Mutating a helical minibinder against FliT

Target, flagellar protein FliT from Chromatiales: MRIRHQKPGRHRAGLPKVPSSACLRAPTVGDVIALSQAMIQSARANDWDAVQLLQQQREGGIQSLFAKIEPDDREILAQAMQQVLDYDRVLVTLTEEYRADLSRQHKHLRTGRKAASAYVSL

Starting binder, 67 residues: MSRKSKSEKKLDRIVFIVYFFLVIARLEYRLKVLKLLGPEGGDSEEIEEILKELEEIYEEIYEEISQ

Computed backbone of the complex, before any changes:
């Protein structure tokens, strides 16, 4: 059978790794904080599609920062991650509040539709 | 008389996904910070607690999807 190659890290010779519209520099802790703040703004506006996309972008930045961390910068990264944890506590609360509000809307819509249906059938 | 549109049902699903990703991410980020700063053995009980919480969340997700 065909021999399987499991060779990671192979690049095309001379080809740049990034598209022209993408960030050409490595992500910074500032980028991660800015993405976290944008996630909160989007969640407060109920733009959950934006939150999901921003979360994916932030995750990529966090993974890159940890993969490339130098010993002298470990404390700075840890402090930035503490800020991320604090922001994400707010985000969890916002998602819980949205889900709770949705449950209340479901109850009101169901009750009103039932009452209106009974009235019409008379 | 239902006013919930298809896009509103999609949005509710996205919020569910975002919620669980956030909860999982917080646990994984705590692990990453502990590994980054912590020497071996100092917080092994915290690491085990976080891993147990992760297992519980994955079980919750599995039950939610399976309904």
């Amino acid at each position: 059978m065909r021999i399987r190659h499991q060779k990671p890290g192979r690049h095309r010779a001379g080809l740049p790794k990034v598209p022209s519209s993408a960030c050409l520099r490595a992500p910074t802790v500032g980028d991660v904080i800015a993405l976290s703040q944008a996630m909160i703004q989007s969640a407060r506006a109920n733009d959950w599609d934006a939150v999901q996309l921003l979360q994916q972008q932030r995750e990529g930045g966090i993974q890159s920062l940890f993969a490339k961390i130098e010993p002298d910068d470990r404390e700075i990264l840890a402090q930035a991650m503490q800020q991320v944890l604090d922001y994400d506590r707010v985000l969890v609360t916002l998602t819980e509040e949205y889900r709770a509000d949705l449950s209340r809307q479901h109850k009101h819509l169901r009750t009103g539709r039932k009452a209106a249906s009974a009235y019409v059938s008379l | 008389m239902s006013r919930k549109s298809k896009s509103e049902k999609k949005l509710d699903r996205i919020v569910f996904i975002v919620y669980f990703f956030l909860v999982i991410a917080r646990l994984e980020y705590r692990l990453k910070v502990l590994k980054l700063l912590g020497p071996e053995g100092g917080d092994s009980e915290e690491i085990e607690e976080i891993l147990k919480e992760l297992e519980e969340i994955y079980e919750e997700i599995y039950e939610e999807i399976s309904q």

The binder's first helix lay along a mostly helical site, running from target Trp48 and Tyr98, past Leu91 and Leu85, to a hydrophobic patch around Met81 and Phe66. Every structure and binding effect here was computed, so none is a measurement. Mutations are always in the binder, and the reference means the best design so far.

Trial 1 was K4I. Binder Lys4, in a loop, packed against target His106 and hydrogen-bonded to it. With K4I present, predicted binding appeared essentially unaffected. Ile4 touched target Leu109 instead, suggesting the His106 bond was dispensable.

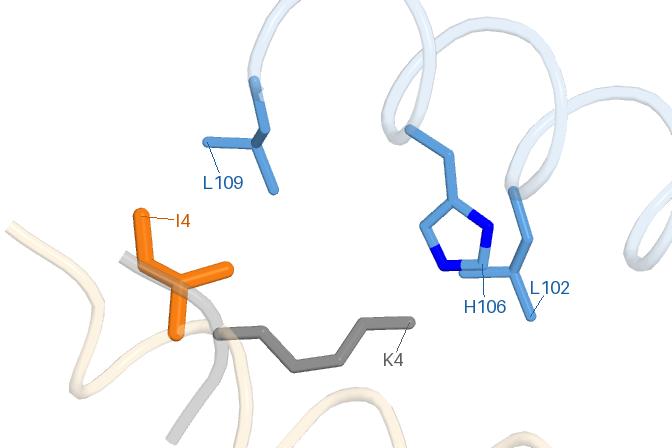
K4I near target Leu102, His106 and Leu109, with the old side chain gray, the new one orange and target residues blue. In every panel, a dashed line is a polar contact in that particular model; the text follows the consensus of the predictions, so the two can differ.

Trial 2 was L11F+L22A. Binder Leu11 rested on target Trp48, and Leu22 on target Asp88 and Leu91. Introducing the pair gave a steep decline in predicted binding. No reliable pose emerged, and either the added bulk or the lost packing could have been responsible.

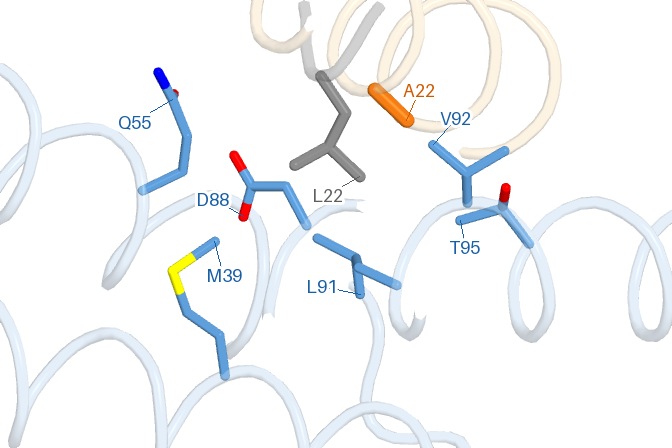
L22A among target Asp88, Leu91, Val92 and Thr95.

Trial 3 changed that same leucine alone, with L22N. Binding was modelled for the mutant, and the change hurt badly. Again the binder found no convincing placement. Asparagine is close to leucine in size but polar, so the surface around target Leu91 probably needs a hydrophobic partner.

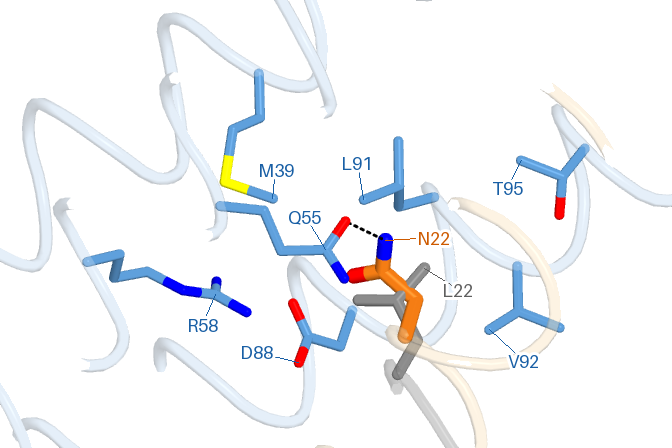
L22N among target Gln55, Asp88, Leu91 and Val92.

Trial 4 was L36F. Binder Leu36 nestled among target Phe66, Ile69, Arg74, Leu77 and Ala78. Honestly, the mutant looked like a step backward in the predictions. Phe36 lost Leu77 and Ala78, and binder Tyr29 came off target Leu85. The flat ring likely fitted this pocket less well than a branched chain.

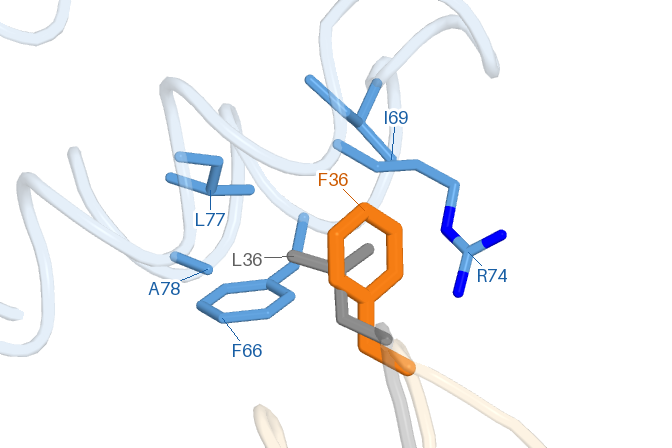
L36F with target Phe66, Ile69, Arg74, Leu77 and Ala78.

Trial 5 was F21W, at a binder residue lying against target Gln55. Grafting it onto the reference left the predicted grip about the same. Trp21 also touched only Gln55, so the larger ring apparently found nothing more to cover.

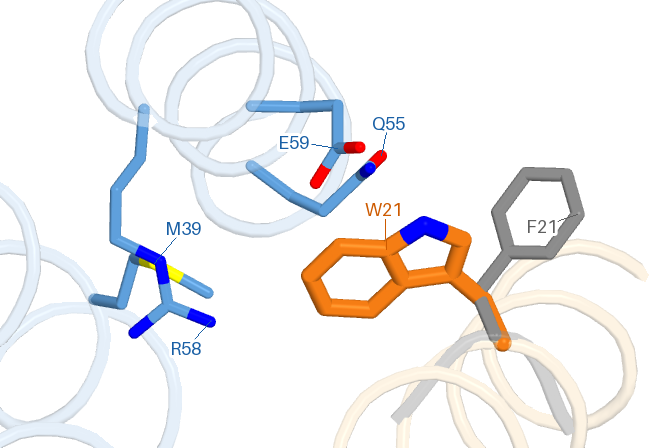
F21W beside target Gln55, Arg58 and Glu59.

Trial 6, K4R, returned to the lysine bonded to target His106. In its presence, modelled binding appeared much as before. Arg4 only grazed target Leu102 and His106, another sign that this loop position contributed little.

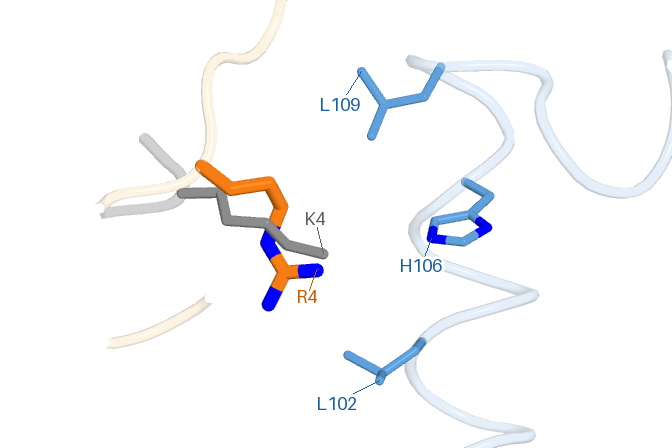
K4R near target Leu102, His106 and Leu109.

Trial 7 was L11A, trimming the leucine on target Trp48. Introducing it brought no real shift in predicted binding. Ala11 just brushed target Tyr98, while binder Glu64 gained a salt bridge to target Arg99. Either the leucine mattered little or the bridge made up for it.

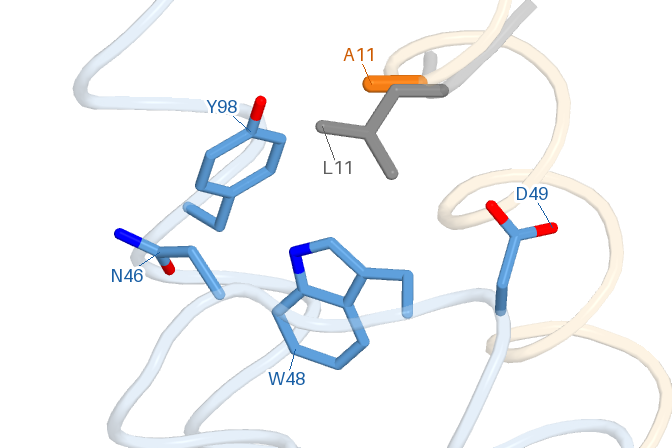
L11A near target Trp48, Asp49 and Tyr98.

Trial 8 was V18R+Y19H. Binder Val18 touched target Trp48, Val51 and Gln52, while Tyr19 lay on target Thr95 and Glu96. Binding was computed for the pair, which neither helped nor hurt much. Arg18 formed a salt bridge with target Asp49 and a hydrogen bond to Gln52, and His19 bonded to Thr95. But the pose shifted and binder Leu11 and Ile14 left Trp48, so polar gains may have offset packing losses.

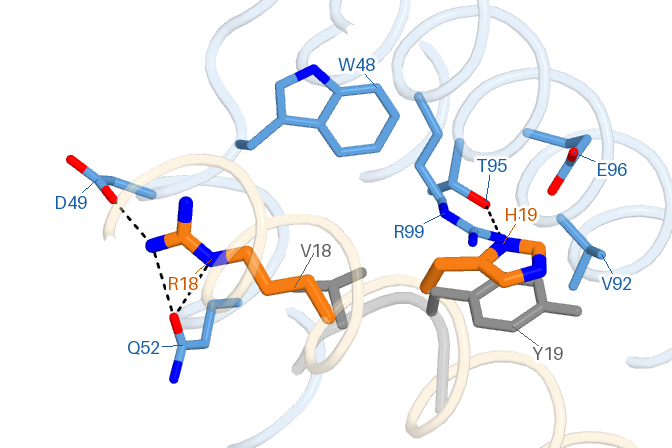
V18R+Y19H with target Trp48, Asp49, Gln52, Thr95 and Glu96.

Trial 9 was V15F+L37Q. Binder Val15 sat among target Trp48, Tyr98 and Arg99, and Leu37 touched target Ala78. Honestly, the double mutant looked like a setback for predicted binding. Phe15 added target Thr95, but Gln37 held no stable contact, and in the shifted pose binder Arg26 lost its packing on target Leu85 and Leu36 lost Arg74. The ring may have wedged the helix aside, though neither mutation was tested alone.

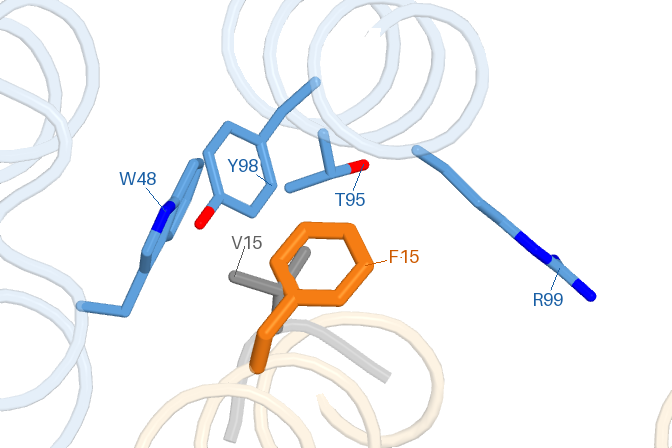
V15F among target Trp48, Thr95, Tyr98 and Arg99.

Trial 10 was F16K+R26M. Binder Phe16 scarcely reached target Arg99. Arg26 hydrogen-bonded to the backbone of target Leu85 and packed against Leu85, Asp88 and Arg89, close to the last one's positive charge. Grafting both onto the reference improved its predicted grip, and this became the new reference. Met26 kept that packing without the hydrogen bond or the charge, while Lys16 remained peripheral. Relief of repulsion is a plausible reason, but the two mutations were never separated.

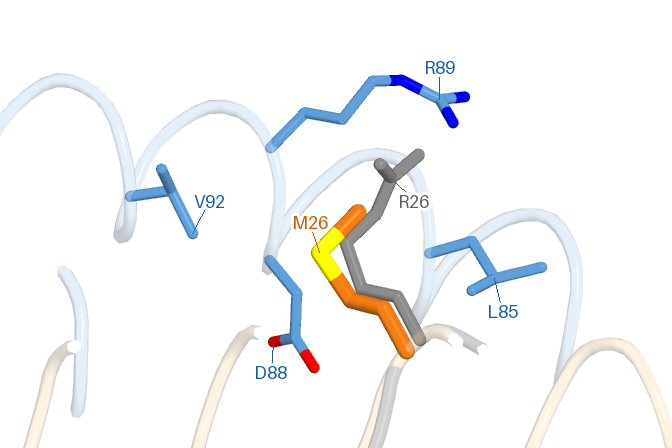
R26M against target Leu85, Asp88 and Arg89.

Trial 11 was I14H, where the binder's isoleucine now touched only target Trp48. In its presence, predicted binding appeared enhanced, so it too was carried forward. His14 packed against target Trp48 and Asp49 and hydrogen-bonded to Gln52. The backbone of binder Phe21 also bonded to target Gln55, although some packing elsewhere was lost. A small polar ring seems suited to this mix of aromatic and polar neighbors.

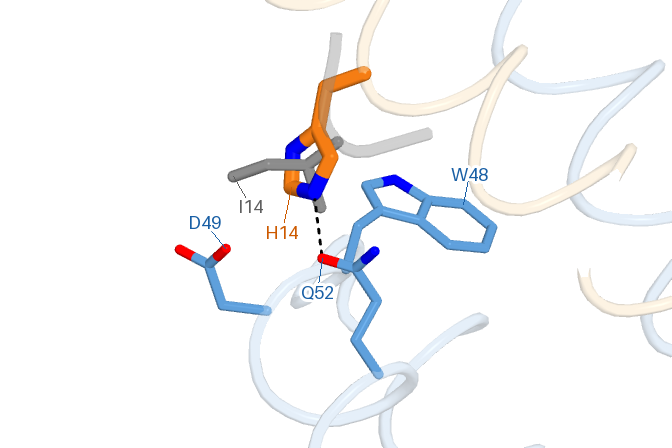
I14H with target Trp48, Asp49 and Gln52.

Trial 12 was V18I, at the valine now touching target Trp48 and Gln52. Introducing it produced no appreciable shift in computed binding. Ile18 kept only Trp48, binder His14 lost its Trp48 packing and Gln52 bond, and Leu37 regained target Ala78. That hydrogen bond may therefore not be the whole explanation for the histidine's benefit.

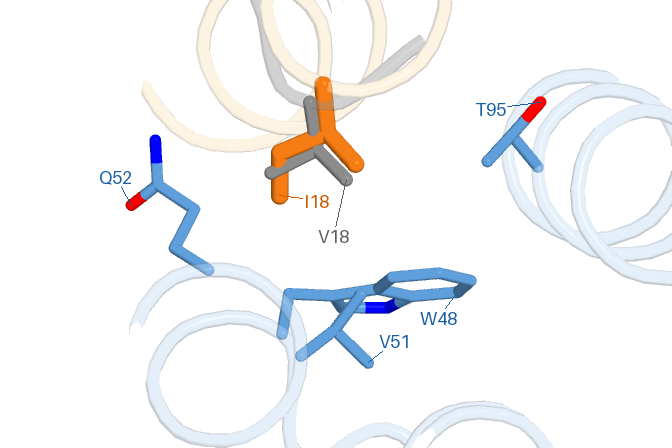
V18I among target Trp48, Val51, Gln52 and Thr95.

Trial 13 was A25S, at a binder alanine in only glancing contact with target Gln55. Binding was modelled for the mutant, and the change made little difference. Ser25 hydrogen-bonded to Gln55, perhaps merely replacing bonds to water.

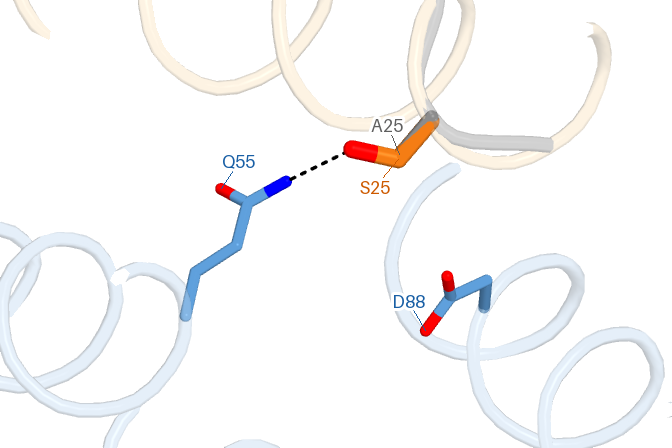
A25S near target Gln55 and Asp88.

Trial 14 was D12Q+Y29W. Binder Asp12 formed a salt bridge with target Arg99, and Tyr29 bonded to target Glu59 while packing on Ile62, Met81 and Val84. Honestly, the mutant looked like a loss in the predictions. Gln12 hydrogen-bonded to target Arg99 and Ser103, and Trp29 kept the tyrosine's partners and added Arg58 and Leu85. However, the salt bridge was gone, as were binder Phe21's bond to target Gln55 and Leu22's contact with Val92. The missing charge or the larger ring could be at fault.

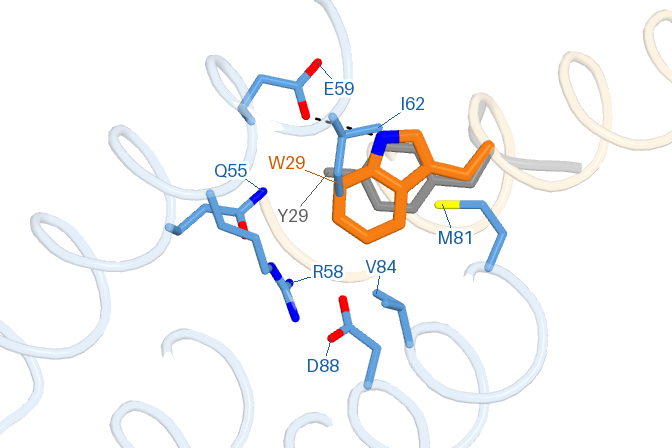
Y29W with target Arg58, Glu59, Ile62, Met81 and Val84.

Trial 15 was H14Y+V18W, enlarging two binder residues that both contacted target Trp48 and Gln52. Grafting them onto the reference greatly loosened its predicted grip. Tyr14 bonded to target Trp48, Asp49 and Gln52, and Trp18 stretched to Val51, Gln55 and Thr95. Meanwhile binder Val15 lost Trp48 and Thr95, and the Asp12 salt bridge broke. Together, the big rings probably crowded out a better fit.

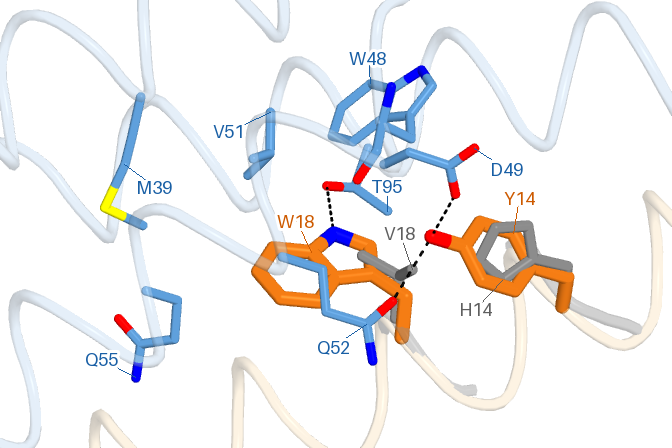
H14Y+V18W near target Trp48, Asp49, Gln52 and Thr95, with the old binder laid onto the new pose.

Trial 16 was L36S, at the leucine held by target Phe66, Ile69, Arg74 and Leu77. With serine present, predicted binding appeared sharply diminished. No dependable pose was found. A small polar side chain would leave this largely hydrophobic pocket empty, and given L36F, both shape and hydrophobicity seem to count.

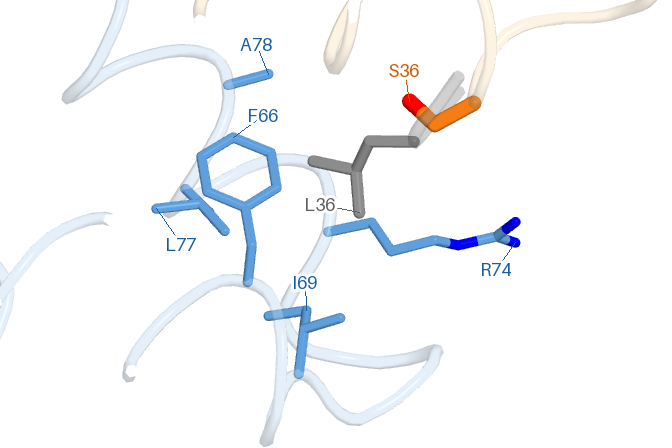
L36S near target Phe66, Ile69, Arg74 and Leu77, with the variant laid onto the earlier design's pose.

Trial 17 was Y29L, replacing the tyrosine that bonded to target Glu59 and lay on Ile62, Met81 and Val84. Introducing it gave little shift in predicted binding. Leu29 gave up the hydrogen bond but kept the packing and added target Phe66 and Leu85, while binder His14 and Phe21 lost their hydrogen bonds. Hydrophobic coverage here apparently could stand in for the hydroxyl.

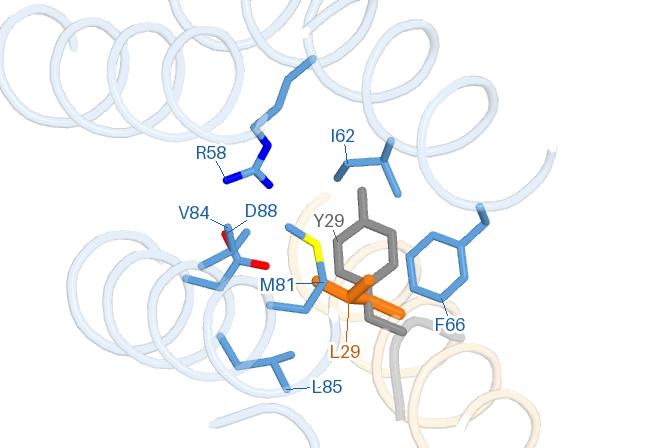
Y29L among target Ile62, Phe66, Met81, Val84 and Leu85.

Trial 18 was V18K, again at the valine against target Trp48 and Gln52. Binding was computed for the mutant, and the change hurt severely. There was no trustworthy pose to inspect. Burying a charge could be costly, but arginine was tolerated here alongside Y19H, in an earlier design and a shifted pose, so charge alone does not explain it.

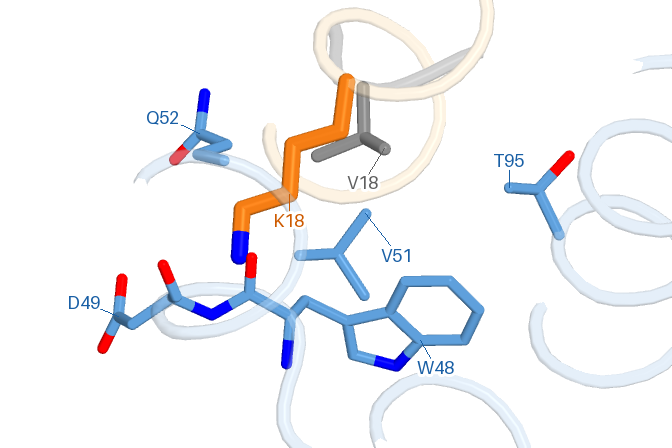
V18K near target Trp48, Asp49, Val51 and Gln52, with the variant laid onto the earlier design's pose.

The best design was the one from trial 11, carrying I14H+F16K+R26M. It was predicted to bind better than the start, with a confidently modelled interface.

Final binder: MSRKSKSEKKLDRHVKIVYFFLVIAMLEYRLKVLKLLGPEGGDSEEIEEILKELEEIYEEIYEEISQ

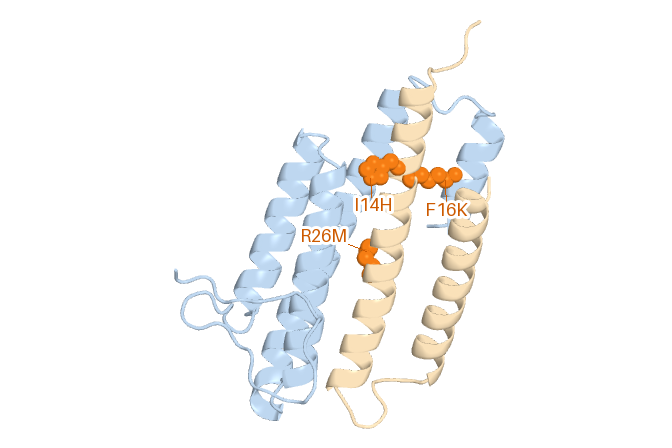
The final complex, with the target pale blue, the binder pale orange and side chains that differ from the start as orange spheres.

For this target, the predictions favor leucine at binder position 22, against target Leu91 and Val92, and at 36, in the pocket by Phe66 and Leu77. Around target Trp48 they favor compact residues: histidine at 14, valine at 15, and valine or isoleucine at 18. Position 29 can cover target Ile62, Met81 and Val84 with tyrosine or leucine. On evidence from paired mutations only, they also favor methionine at 26 beside target Arg89, with lysine at 16, and keeping Asp12 opposite target Arg99. Binder positions 4, 11, 21 and 25 tolerated the single changes tried.

The predictions argue against polar residues at 22 or 36, phenylalanine at 36, lysine at 18 and, more tentatively, bulky aromatics crowded around target Trp48. Extra hydrogen bonds or contacts often brought no predicted gain, so check what a mutation displaces along the rest of the helix.